# Tuning a minibinder against a Comamonas DUF3168 protein

The target was a DUF3168 domain-containing protein from Comamonas.

Target sequence: MEAILESTLKAICSRTFVTVAPSGTQTPFVVWQQTGGRDVSSWDNLPTKRHARVQISVWASTAMQAANIRAQIESTLRPQRSILCRPSAAHHMTYEPDTKLHGVQQVWEIWS

Starting binder: SMDEVLYDLVIVYLDQKRKSGDSLPIDLDDLSEEEKEEIFEEMRREFYEKLAKSPGGLSDEEMEKMFFRIVDEVLRRWAERR

In silico complex, binder last:
């Protein structure tokens, strides 16, 4: 799951990071972080689908750029066939005053 | 879609006004859902009209500034109609 998600996000925004972006990272950039999910063990040790809850955050110098990248992420993730991706909730726009960055965040459910 | 992005920008505009303490030209609580839909349609129409008249296109920053100006102007016109 992680490799497919990361490669998909990097195709949209090359500055894609897990958990935290380095200090001073130029905008736009994407950060994703698994916030939940787990493997459901089968009774007979057969492979089972893995589930992850992932927060995907887009940071940009303008709200429009952040919203555009989020829309691209959704349009790319929803039709994925190798992993099943569904938004867990509506996205929300945010603003970080210390960095003066616009953000948009959305939680996704991913089965692989 | 650009329509979804424009809606997101309206939310950003409203949040910025709330945080800055600036009053909106119109009280959103006085508007029906139908009126809110009409207002947004007017904003979208003006945005696309102005974008179509912009030779060479606009950057994300230019489009955002233009749309925020449209949002402010449309809300003021609606306030004057009441």
């Amino acid at each position: 799951m992680e490799a497919i998600l990361e490669s998909t996000l990097k195709a949209i925004c090359s500055r894609t990071f897990v958990t935290v972006a380095p200090s001073g990272t130029q905008t736009p950039f994407v950060v994703w972080q698994q916030t939940g999910g787990r493997d459901v063990s089968s009774w007979d040790n057969l492979p089972t689908k893995r589930h992850a809850r992932v927060q995907i955050s887009v940071w940009a110098s303008t709200a429009m750029q952040a919203a555009n990248i989020r829309a691209q992420i959704e349009s790319t993730l929803r039709p994925q066939r190798s992993i099943l991706c569904r938004p867990s909730a509506a996205h929300h726009m945010t603003y970080e005053p210390d960095t003066k960055l616009h953000g948009v965040q959305q939680v996704w459910e991913i089965w692989s | 879609s650009m329509d979804e992005v424009l809606y997101d920008l309206v939310i950003v505009y409203l949040d910025q006004k709330r945080k800055s303490g600036d009053s909106l030209p119109i009280d959103l609580d006085d508007l029906s859902e139908e009126e809110k839909e009409e207002i947004f349609e007017e904003m979208r129409r003006e945005f696309y009209e102005k974008l179509a008249k912009s030779p060479g296109g606009l950057s994300d920053e230019e489009m955002e500034k233009m749309f925020f100006r449209i949002v402010d102007e449309v809300l003021r016109r609606w306030a004057e109609r009441r």

All structures and binding changes here were predicted by a computational model, not measured.

## 1. E61Q/E64V

Two glutamates in binder helix 3 lost their charge. The starting design had no reliable placement on the target, so neither had assignable contacts. In the model, this variant seemed to bind less strongly than the start, which remained the reference. It could not be placed reliably either, leaving no structural explanation.

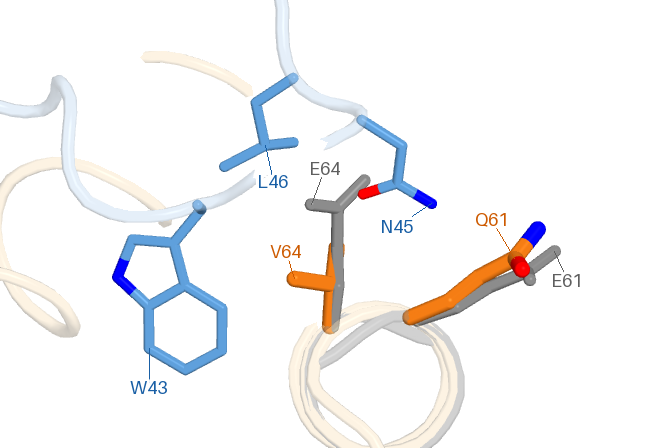
E61Q/E64V near target W43, N45 and L46, with the old binder laid onto the new pose, old side chains gray, new ones orange and target residues blue. Dashes in these pictures mark polar contacts in a single prediction; the text counts only contacts that most of the models share.

## 2. D15E/S20L

In binder helix 1, D15 gained a methylene and the small, polar S20 became leucine, again with no earlier contacts to go on. Carrying D15E/S20L, the design was predicted to be a stronger binder and became the reference. Neither new residue touched the target consistently. Both favor helices more than their predecessors, so a steadier helix 1 is one possible reason.

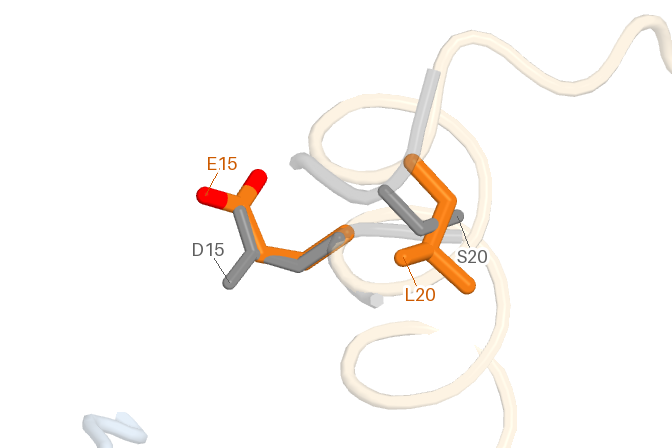
D15E/S20L, with no target residue close enough to be drawn.

## 3. V12F/Q16R

On helix 1, binder V12 lay against target A63 and M93, while Q16 only grazed target H102. With V12F/Q16R in place, the prediction was a better binder, and both changes were kept.

The pose shifted, with F12 reaching target A63, A66, A67, M93, H102, G103 and V104, and R16 lying against target Y95. Binder D8 formed a salt bridge with target R70, and binder I11 and E15 met target M93 and T94, although contacts from V5 and D8 to the target helix were lost. Either change could have driven the gain.

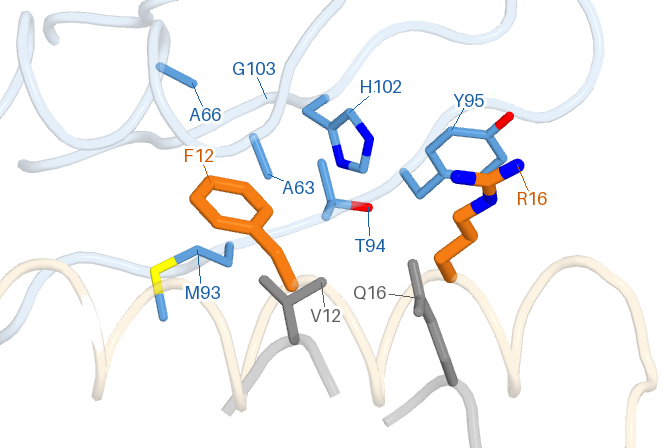
V12F/Q16R among target A63, A66, M93, Y95 and H102.

## 4. D8E/R16N

Binder D8, in helix 1, paired with target R70, hydrogen-bonded to H91 and packed against H91 and M93. Binder R16 rested on target Y95. The D8E/R16N change hurt predicted binding badly, and no dependable pose remained. A longer acid may have misplaced the carboxylate, or asparagine may have fallen short of Y95.

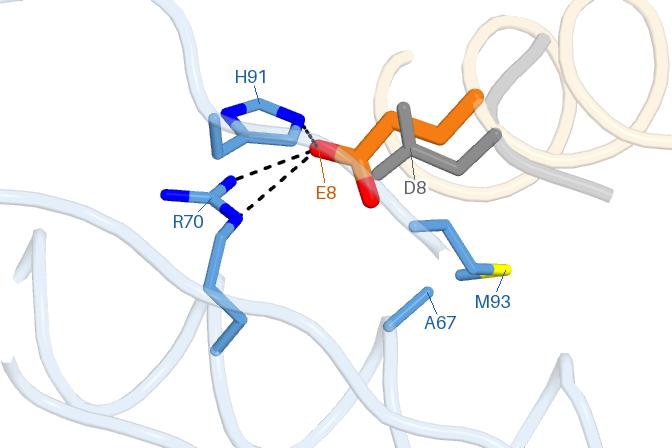
D8E beside target A67, R70, H91 and M93.

## 5. D8G/E64D

This variant removed the D8 side chain facing target R70, H91 and M93. It also shortened binder E64, which sat against target T62, A63 and M64 and hydrogen-bonded to the backbone of the latter two. The way I read the prediction, D8G/E64D was a large loss for binding. The binder no longer had a clear position. Glycine gives up side-chain contacts and tends to loosen helices, but this pair alone could not assign the blame.

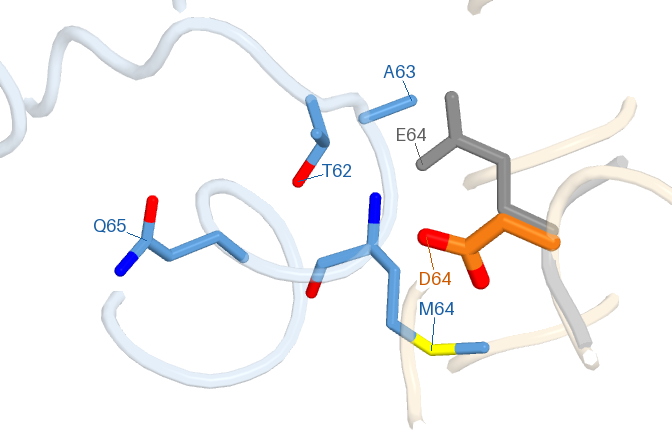
E64D laid onto the earlier design's pose, near target T62, A63, M64 and Q65.

## 6. R16L/D60E

Binder R16 touched target Y95, and D60, in helix 3, touched target M64. Compared with the reference, R16L/D60E was predicted to reduce affinity.

L16 made no lasting contact, while E60 met target Q65 and hydrogen-bonded to N68. The pose shifted, bringing binder V5 onto target A67 and N68 but breaking the D8 salt bridge and pulling D8 and I11 off target M93. The new contacts apparently did not repay those lost.

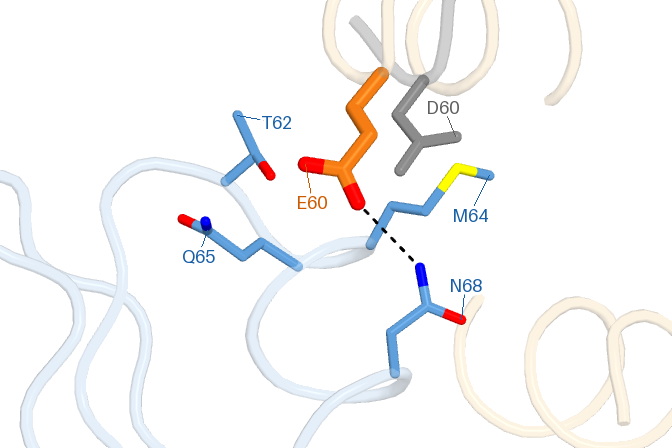
D60E with target T62, M64, Q65 and N68.

## 7. L9F/E64Y

Aromatic residues replaced binder L9, which packed from helix 1 against target A63 and M64, and E64, which bonded to their backbone. The modelled variant appeared to bind far less strongly than the reference and had no trustworthy pose. Two rings may have crowded the same spot, and tyrosine also removed the hydrogen-bonding carboxylate.

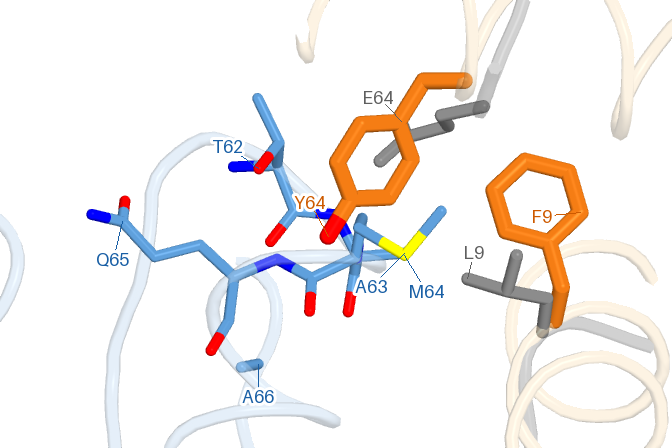
L9F/E64Y laid onto the earlier design's pose, beside target T62 through A66.

## 8. E15H/E64M

Binder E15 leaned on target T94, and E64 held the backbone of target A63 and M64. Carrying E15H/E64M, the design was predicted to be a much weaker binder than the reference. Its placement became uncertain. Methionine cannot reproduce a carboxylate's hydrogen bonds, a plausible cause, though the histidine may have contributed.

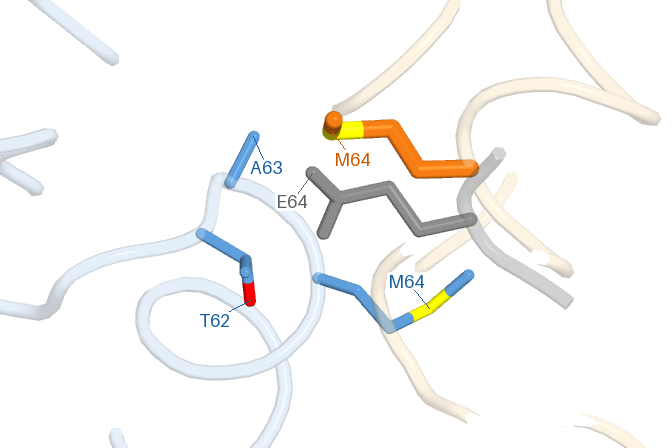
Binder E64M near target T62, A63 and M64.

## 9. F12A

Binder F12, whose ring spanned target A63, A66, A67, M93 and H102 through V104, was cut back to a methyl group. F12A gave a better predicted binder and became the reference.

A12 touched only target M93. Binder D8 gained target A67 and binder E61 gained target T62, while the R70 salt bridge and some helix 3 packing disappeared. I suspect the ring was too bulky for the helices to settle comfortably, despite its many contacts. Its earlier success may therefore have owed more to Q16R.

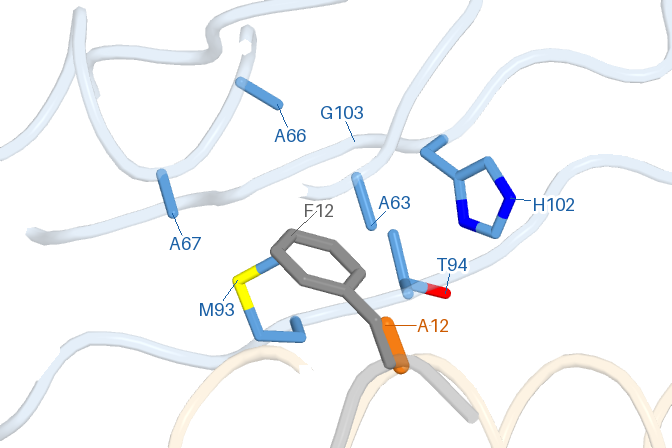
F12A facing target A63, A67, M93 and H102.

## 10. K19A

Binder K19, in helix 1, hydrogen-bonded to target T94 and the Y95 backbone and lay along Y95 and P97. The K19A change was about neutral for computed binding, so the reference kept lysine. Alanine still touched Y95 and P97. The hydrogen bonds probably added little, as often happens when water competes for the same partners.

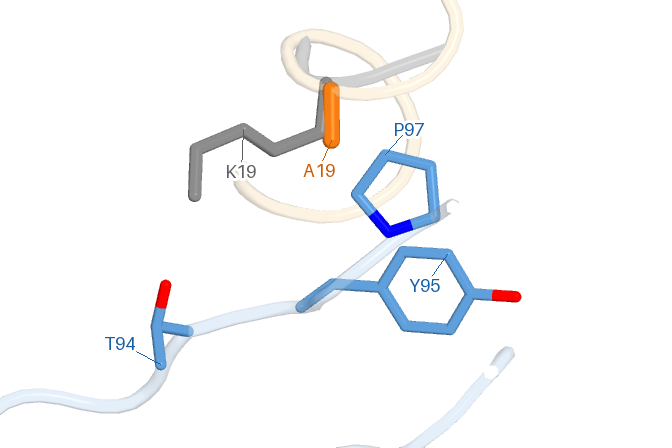
K19A beside target T94, Y95 and P97.

## 11. R16H

Binder R16 now contacted both Y95 and H102 on the target. As I read the model, R16H was a loss for binding. Histidine kept Y95 but not H102, and binder E61 left target T62, while binder M2 picked up target M64. Arginine's length and flexibility probably suited this aromatic patch better than a short ring did.

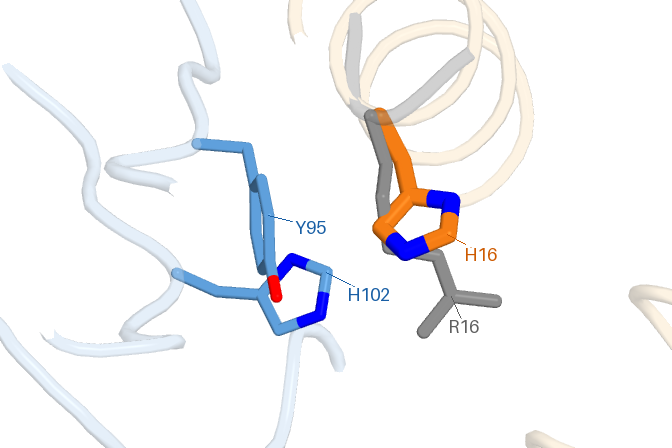
R16H with target Y95 and H102.

## 12. V5I/A12L

Two helix 1 side chains grew: V5, which touched target M64, and A12, which touched target M93. Relative to the reference, V5I/A12L was predicted to lower affinity.

I5 added target A67 and N68, and L12 added A63 and H102. The R70 salt bridge returned, but the contacts gained with F12A vanished. That resemblance to the phenylalanine design suggested that bulk at position 12 was again unhelpful, although V5I was not tested separately.

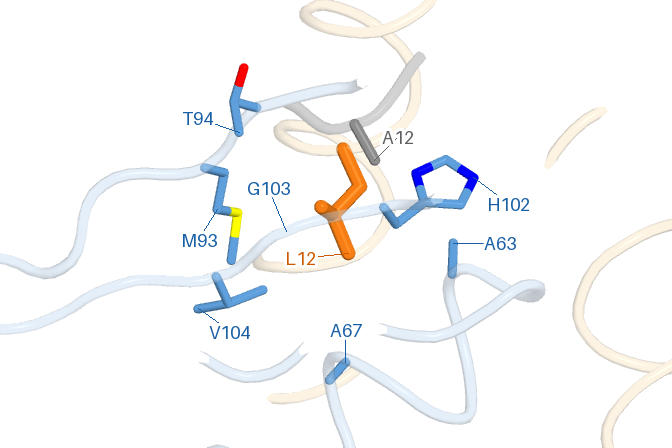
A12L among target A63, A67, M93, H102 and V104.

## 13. A12E/K19Q

Binder A12 sat on target M93, and K19 engaged target T94, Y95 and P97. The A12E/K19Q variant seemed, by prediction, to bind far more weakly than the reference. No convincing pose emerged. Since position 19 had tolerated alanine, the likelier culprit was a larger, charged side chain in the mostly nonpolar space around position 12.

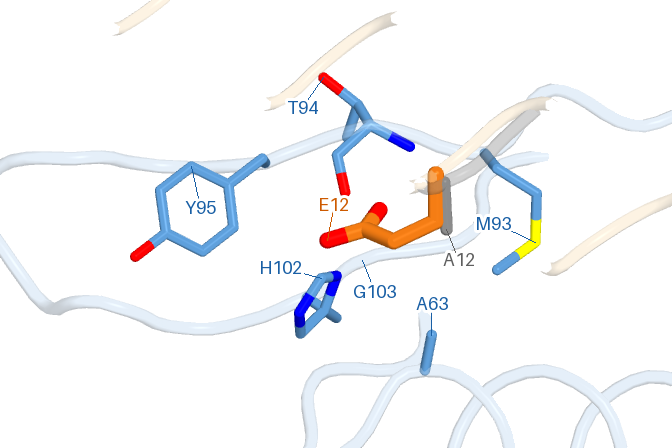
A12E laid onto the earlier design's pose, near target A63, M93, Y95 and H102.

## 14. L20F

Binder L20 had by now come to rest against target Y95. Carrying L20F, the design was computed to be a far weaker binder than the reference. F20 still touched Y95, but binder K19 lost its packing there and E61 left target T62. Binder E4 gained a salt bridge to target R70, and V5 reached target A67. The ring may have displaced its neighbor, but the contacts hardly explained so large a drop.

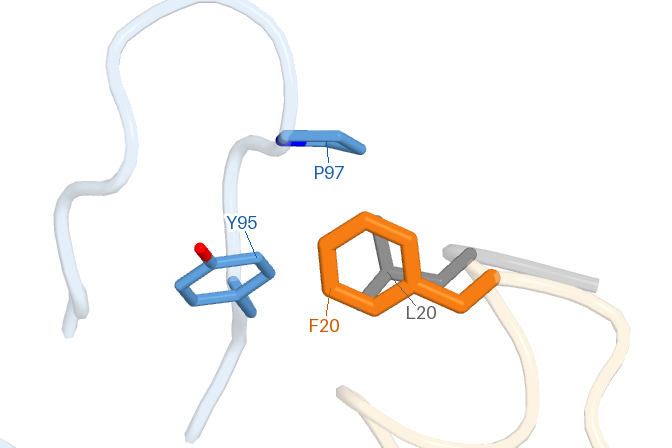
L20F next to target Y95 and P97.

## 15. D8E/F68L

Binder D8 packed against target A67, H91 and M93 and hydrogen-bonded to H91, while F68, in helix 3, just brushed target A63. With D8E/F68L, the prediction was a much poorer binder than the reference. As with the earlier D8E variant, the pose became unreliable. This pointed to a strict length requirement at position 8, though both variants carried a second change.

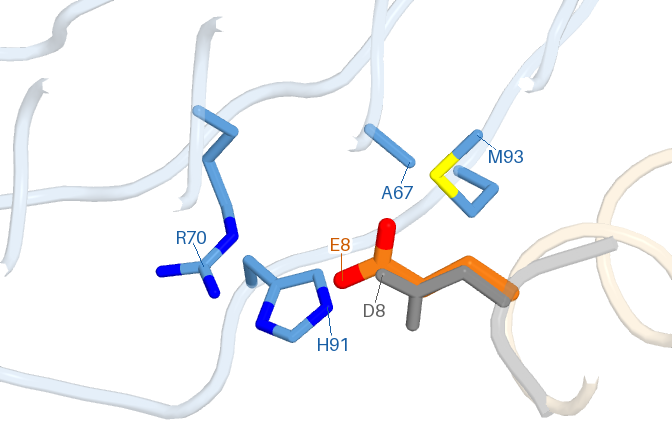
D8E laid onto the earlier design's pose, with target A67, R70, H91 and M93.

## 16. M43A/E64D

Binder M43, in helix 2, had no consistent target contact. E64 packed against target T62 and A63 and bonded to the backbone of A63 and M64. The M43A/E64D change helped predicted binding and was kept.

A43 made no stable contact either, and D64 preserved the glutamate's interactions. Binder D60 replaced E61 against target T62, and R16 left target H102. The shorter acid may have held the backbone with less flexibility to lose, or M43A may have acted through the binder's fold. In hindsight, D8G looked the likelier problem in variant 5.

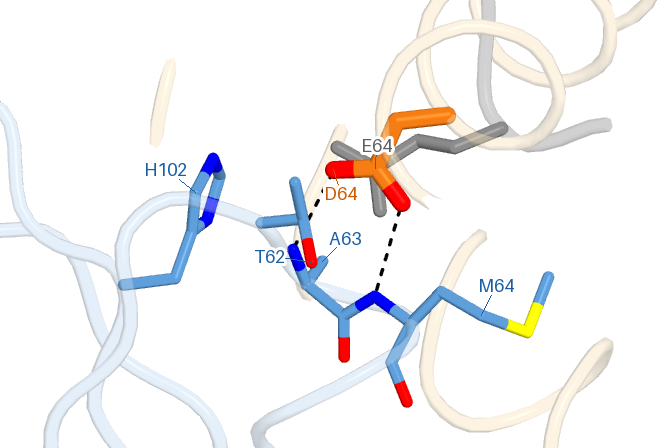
E64D beside target T62, A63, M64 and H102.

## The final design and what the target wants

The best design carried F12A/D15E/Q16R/S20L/M43A/E64D and was predicted to bind far better than the start, with a confidently modelled interface.

Final binder: SMDEVLYDLVIAYLERKRKLGDSLPIDLDDLSEEEKEEIFEEARREFYEKLAKSPGGLSDEEMDKMFFRIVDEVLRRWAERR

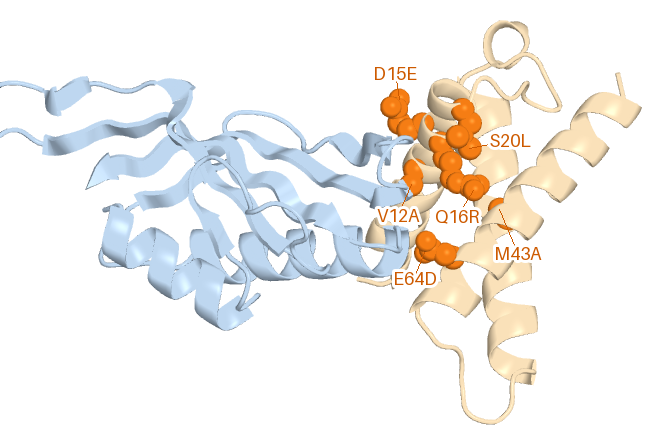
The final complex, with the target pale blue, the binder pale orange and side chains that differ from the start as orange spheres.

The predictions favored two short acids on the binder: D8, hydrogen-bonded to target H91, and D64, bonded to the backbone of target A63 and M64. Around them, binder V5, L9, D60 and M63 covered target M64 and its neighbors, I11 and A12 covered target M93, and F68 met target H102. Alanine at position 12 beat phenylalanine despite touching less.

Farther along helix 1, binder E15 met target T94, and the predictions favored a long arginine at 16 and leucine at 20 against target Y95. The hydrogen bonds of K19 appeared dispensable, as did a salt bridge to target R70.

The predictions argued against histidine at binder position 16, phenylalanine at 20 and bulk at 12. On the weaker evidence of paired changes, they also discouraged an acid at 12, replacing D8, or removing the carboxylate at 64.